User: The target is pyrimidine/purine nucleoside phosphorylase from Bacteroidota.

Target sequence: MSTTNNESPVAHNSYFDGTVQSLALATDKGKATVGVMKPGKYTFGTAAPEEMIVVAGELNVKLPGEDWAVYYAHQPFSIAANQSFDVSCDNDVAYICYYG

Starting nanobody, numbered sequentially along the chain: QVQLQESGGGLVQAGGSLRLSCAASGRTFSIRYEGWYRQAPGKEREFVATIYRSGEDLYADSVKGRFTISRDNAKNTVYLQMNSLKPEDTAVYYCAAADTDDPRGALSEDGYDYWGQGTQVTVSS

Structure prediction before any mutation:
Amino acid sequence: MSTTNNESPVAHNSYFDGTVQSLALATDKGKATVGVMKPGKYTFGTAAPEEMIVVAGELNVKLPGEDWAVYYAHQPFSIAANQSFDVSCDNDVAYICYYG
Amino acid sequence: QVQLQESGGGLVQAGGSLRLSCAASGRTFSIRYEGWYRQAPGKEREFVATIYRSGEDLYADSVKGRFTISRDNAKNTVYLQMNSLKPEDTAVYYCAAADTDDPRGALSEDGYDYWGQGTQVTVSS
Repeated sequence: MSTTNNESPVAHNSYFDGTVQSLALATDKGKATVGVMKPGKYTFGTAAPEEMIVVAGELNVKLPGEDWAVYYAHQPFSIAANQSFDVSCDNDVAYICYYG
Repeated sequence: QVQLQESGGGLVQAGGSLRLSCAASGRTFSIRYEGWYRQAPGKEREFVATIYRSGEDLYADSVKGRFTISRDNAKNTVYLQMNSLKPEDTAVYYCAAADTDDPRGALSEDGYDYWGQGTQVTVSS
């Protein structure tokens, strides 16, 4: 269940029974979220183009039309609008995601 | 708050078509994305389709090419057009909506803040 609070100075989101959580922020590159994933497998959707950067840990990613690949800390990947992609991780992962 | 009401469910033969509607009322201007989930007897509720405020849409693989989600903003209503129906599509279909900007949750049940009561779709062979 989403726990977003519009009155909070930092919007917080919680998904997949609390195993994926994020905080929203504004940056010089536009709107972003910083998040944490617990070990597991997840499918995410996109509404706008995204650039996602692993901050800590290692994330296995299957982008549309591609094979699974591992992304390490500080490695970016991009996803087009109106797509879905799969991820998995064996350990905690932190990420930042830029939208637009 | 937002209230959601599904309609349009019923009995249809395999290969047929059905259109579900989800009417929203209340503070509907805050909705960022809306979607459909379904639950067959003895199974977990599963994602079917989502439409974002921008008009972009996403579908579960099992329904791609057969189902279409759309929105009529004047009526505050989201539709799910279901074509080429199969017995495996039999389920209670739930409409859901969210007022968050974070799209990470659109393919998970807990990414939605509001839920309808469900409408039964039964596809006979």

Expert: The structures and binding effects here are computed estimates that only experiments could confirm.

User: Does D to Y at position 102 make the nanobody a weaker binder?

Expert: Yes, it is predicted to be weaker. In CDR3, D102 hydrogen-bonds to target N13, S22 and, through its backbone, Y15. Tyrosine may be too bulky here, though the variant has no reliable pose to inspect.

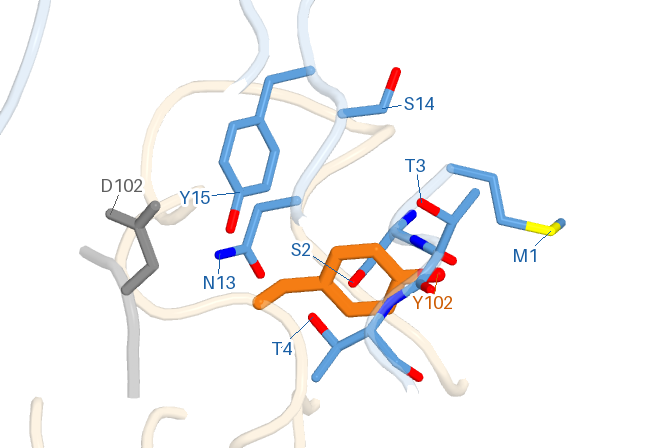
D to Y at position 102, overlaid on the earlier pose, with the old side chain gray, the new one orange and target residues including N13 and Y15 blue. These views use one predicted model apiece and draw its polar contacts as dashes; the text goes by what most predictions agree on, which may be fewer bonds.

User: Judge G to F at position 111: does binding drop?

Expert: Yes, predicted binding drops. G111 in CDR3 only grazes target Y15. The variant cannot be placed confidently; the loop may need glycine's small size or flexibility.

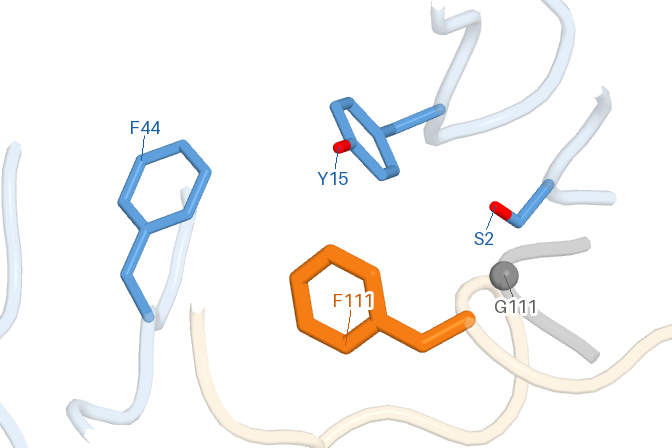
G to F at position 111, with target S2, Y15 and F44.

User: Suppose someone swaps D to N at position 102. Is that an upgrade?

Expert: No, a predicted downgrade, with an uncertain pose. Asparagine is similar in size but neutral, suggesting that the bonds to target N13 and S22 favor a carboxylate.

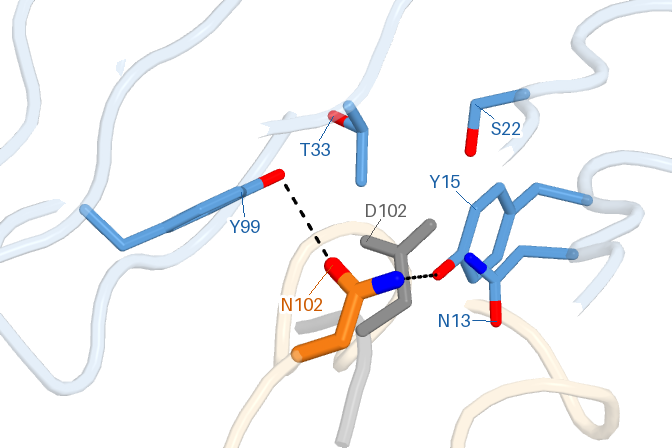
D to N at position 102, with target N13, Y15 and S22.

User: Is D to V at position 110 better, worse or the same as the best design so far?

Expert: Worse, by prediction. D110 in CDR3 hydrogen-bonds to the backbone of target M1, S2, F16 and D17. Valine's side chain cannot form hydrogen bonds, a plausible cost, although its placement is unresolved.

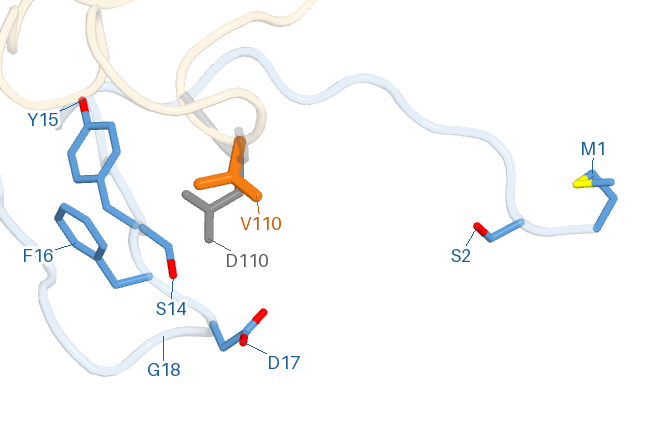
D to V at position 110, with target M1, F16 and D17.

User: If I drop R to S at position 104 from the panel, am I missing a better binder?

Expert: No, computed binding declines. R104 in CDR3 forms a salt bridge with target E50, lies against Y15 and F44, and hydrogen-bonds to G45 and Y99. No dependable pose emerges for serine, which is probably too short to span that site.

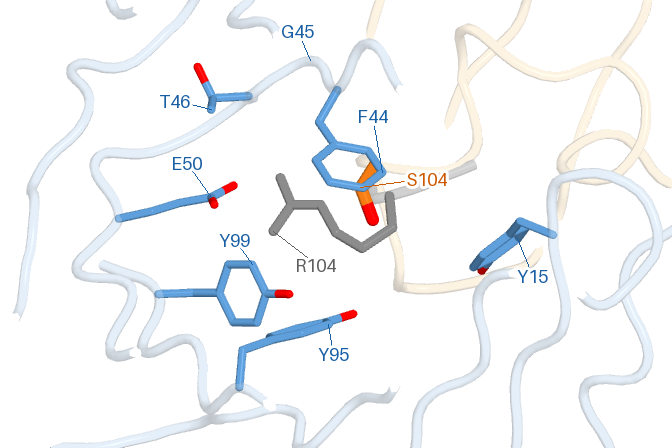
R to S at position 104, overlaid on the earlier pose, with target F44, E50 and Y99.

User: Does S to G at position 108 weaken binding?

Expert: Yes, modelled binding weakens. S108 in CDR3 rests against target F16. Glycine may lose that contact or loosen the loop, but its pose is too uncertain to tell.

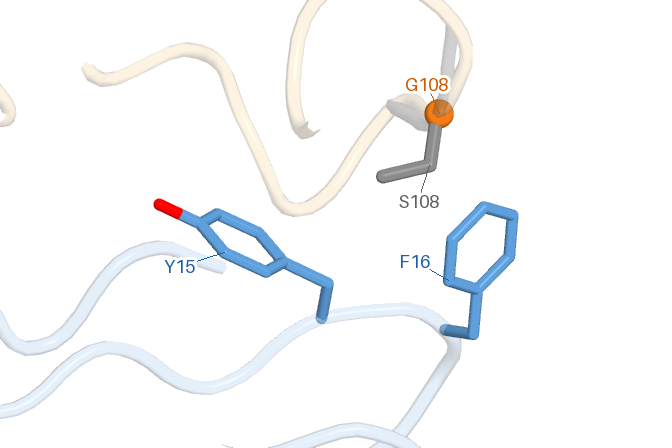
S to G at position 108, overlaid on the earlier pose, with target Y15 and F16.

User: Judge D to Q at position 110: does binding fall?

Expert: Yes, it is expected to fall, and no trustworthy pose results. Like valine, glutamine removes a negative charge near target D17, so aspartate's fit to the target backbone seems to outweigh any repulsion.

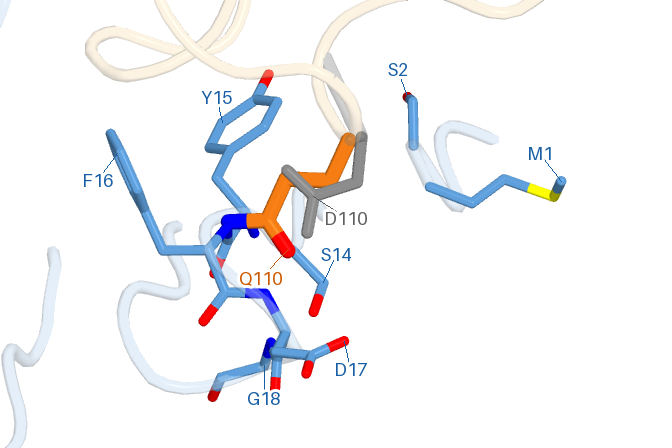
D to Q at position 110, overlaid on the earlier pose, with target M1, F16 and D17.

User: Would Y to R at position 52 be an upgrade?

Expert: No, a computed downgrade. Y52 in CDR2 lies against target T46 and A47. Arginine's contacts are unclear, but this patch may prefer a ring to a flexible, charged chain.

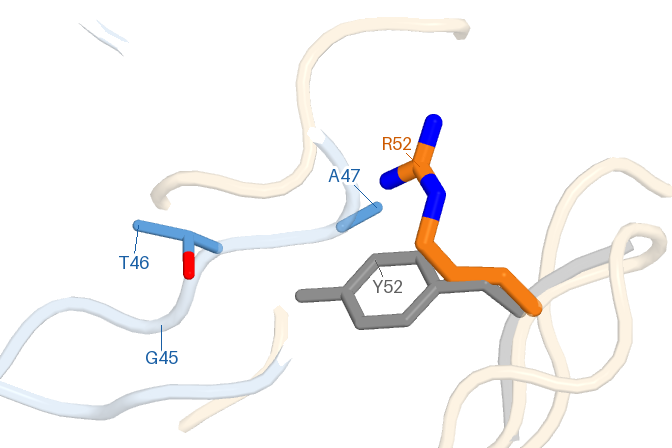
Y to R at position 52, overlaid on the earlier pose, with target T46 and A47.

User: Is L to V at position 107 better, worse or the same?

Expert: Predicted to be worse. L107 in CDR3 only brushes target T43, F44, G45 and S84. With no convincing pose for valine, these light contacts leave the result unexplained.

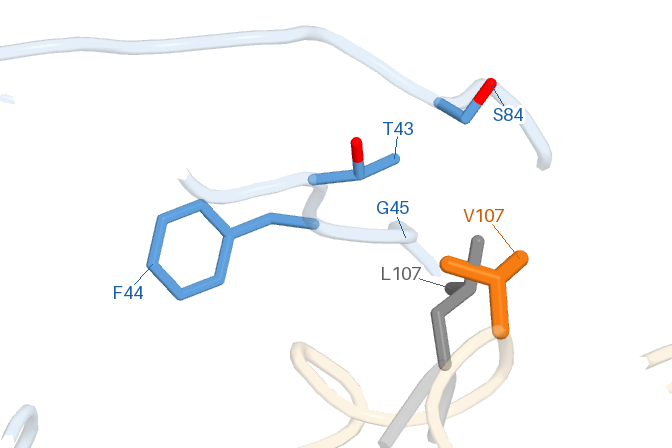
L to V at position 107, with target T43, F44, G45 and S84.

User: Would skipping E to G at position 56 mean missing a better binder?

Expert: Yes, keep it: predicted binding improves, making this the best design so far. E56 in CDR2 leans on target N82, which glycine hardly reaches. Binder D57 loses its backbone hydrogen bond to N82, while binder L107 settles against target F44. The benefit may come from this repositioning.

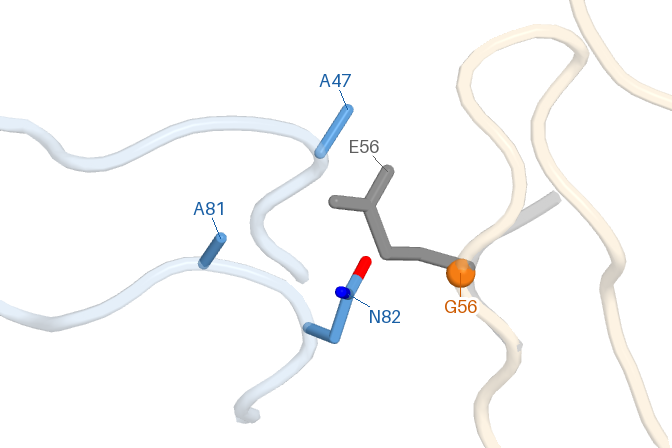
E to G at position 56, with target A47, A81 and N82.

User: Does Y to W at position 52 make that design weaker?

Expert: No, it is predicted to be far stronger, and the substitution carries forward. Tryptophan still covers target T46 and A47 and adds hydrogen bonds to N82 and the T46 backbone, which likely explain the gain. Elsewhere, binder T100 meets target S2, and binder S108 loses a hydrogen bond to target F16.

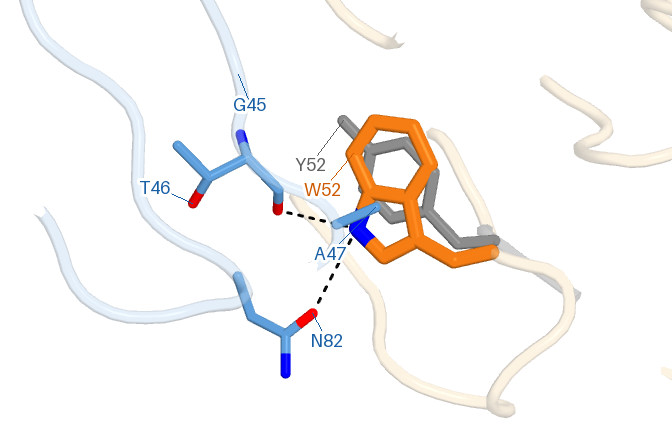
Y to W at position 52, with target T46, A47 and N82.

User: Judge D to P at position 102: does binding drop?

Expert: Yes, computed binding drops sharply. In the best design so far, D102 hydrogen-bonds to target N13, Y15, S22 and Y99. Proline, with neither a carboxylate nor a backbone NH, merely touches Y99. Binder W52 and T100 each lose a hydrogen bond too.

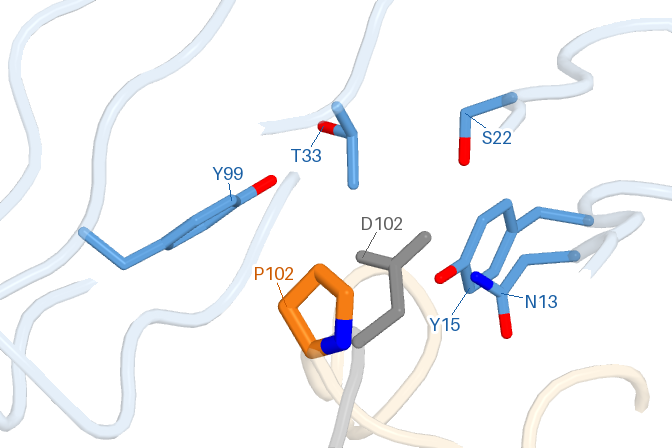
D to P at position 102, with target N13, Y15, S22 and Y99.

User: Suppose someone swaps R to H at position 104. An upgrade?

Expert: Yes, a predicted upgrade, and it stays. Histidine trades the salt bridge with target E50 for a hydrogen bond, pairs backbones with G45 and nestles against F44, C97 and Y99. Binder P103 gains contact with target G45, T46 and A47, although binder D102 loses hydrogen bonding to Y99 and part of that to Y15. The compact ring may let the loop sit closer.

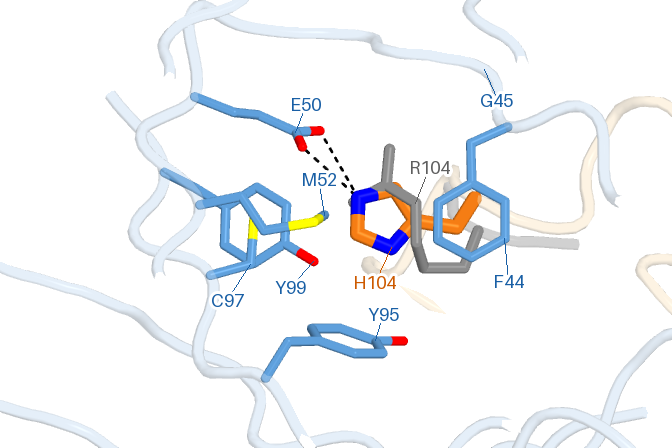
R to H at position 104, with target F44, E50, C97 and Y99.

User: Is P to E at position 103 better, worse or the same?

Expert: Far worse, by prediction. Glutamate at this CDR3 position gains a salt bridge with target K31 and still touches A47, but gives up G45, T46 and Y99. Binder W52 also loses its hydrogen bonds to the target. The new charge pair apparently cannot compensate.

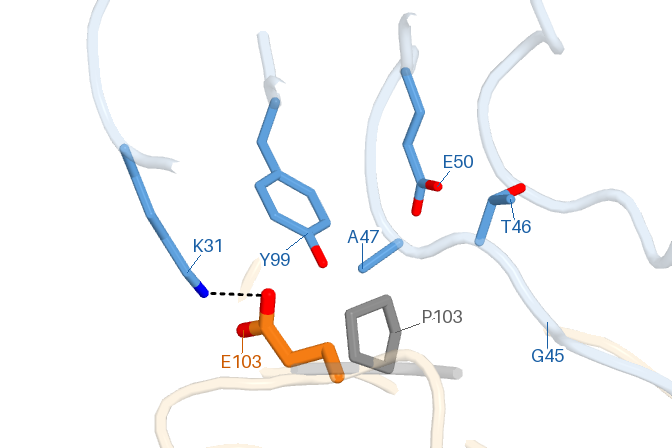
P to E at position 103, with target K31, A47 and Y99.

User: If I leave out W to F at position 52, do I miss a better binder?

Expert: No, modelled binding declines. Phenylalanine keeps the packing against target T46 and A47 but loses the hydrogen bonds to T46 and N82, suggesting that tryptophan's ring NH matters.

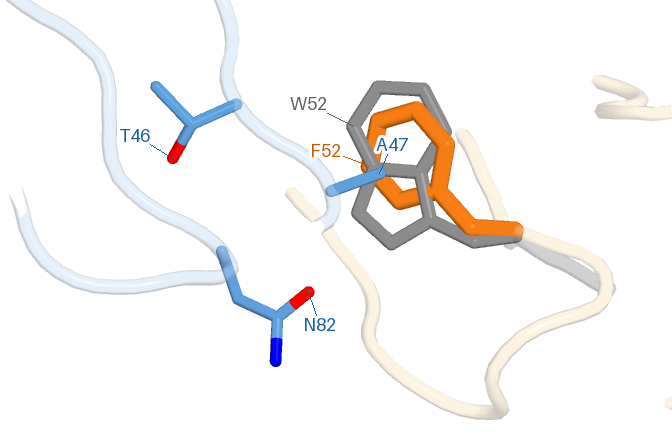
W to F at position 52, with target T46, A47 and N82.

User: Does S to D at position 108 weaken binding?

Expert: No, predicted binding strengthens, giving a new best design so far. Aspartate stays against target F16 and adds a hydrogen bond to its backbone, while binder D110 loses its own bond there. Position 108 may offer a carboxylate the better angle.

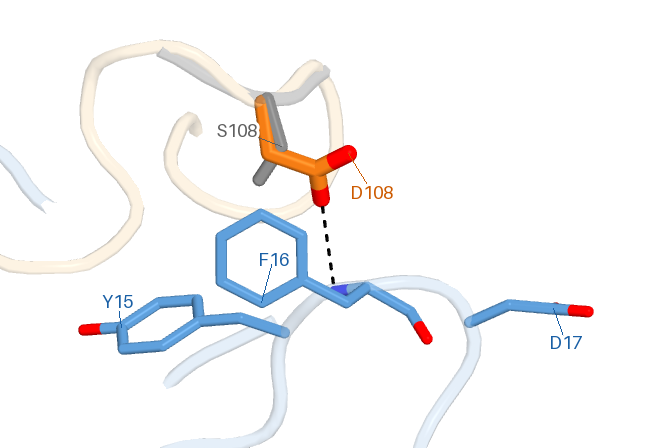
S to D at position 108, with target Y15, F16 and D17.

User: Judge P to F at position 103: does binding drop?

Expert: Yes, it is expected to drop. Of proline's contacts with target G45, T46, A47 and Y99, phenylalanine retains only A47. Binder D102 and D110 gain contacts, but binder W52 loses its hydrogen bond to target T46. As with glutamate, a larger side chain seems to fit less snugly.

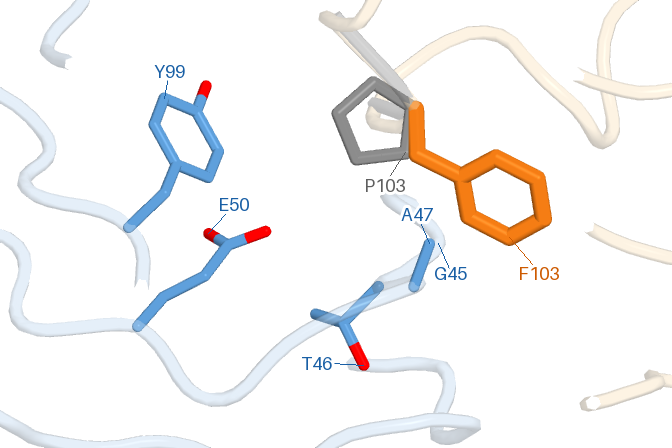
P to F at position 103, with target G45, T46, A47 and Y99.

User: Which design is best overall?

Expert: The one combining E to G at position 56, Y to W at position 52, R to H at position 104 and S to D at position 108. It is predicted to bind far better than the start, with a confidently modelled interface.

Final sequence: QVQLQESGGGLVQAGGSLRLSCAASGRTFSIRYEGWYRQAPGKEREFVATIWRSGGDLYADSVKGRFTISRDNAKNTVYLQMNSLKPEDTAVYYCAAADTDDPHGALDEDGYDYWGQGTQVTVSS

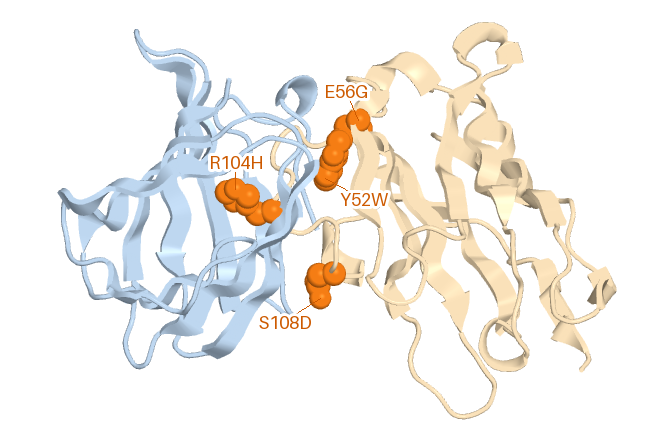
The final complex, with the target pale blue, the binder pale orange and side chains that differ from the start as orange spheres.

User: What does this target want from a binder?

Expert: The predictions favor an interface carried mainly by CDR3: aspartate at 102 facing target Y15 and S22, proline at 103 against target G45 to A47, and histidine at 104 between target F44 and E50. Aspartates at 108 and 110 suit the backbone of target F16 and D17. In CDR2, they favor glycine at 56 and tryptophan at 52, which combines packing with hydrogen bonds around target T46 and N82.

They argue against even asparagine at 102, and against valine or glutamine at 110, larger side chains at 103 or 111, serine at 104, valine at 107, glycine at 108, and arginine or phenylalanine at 52.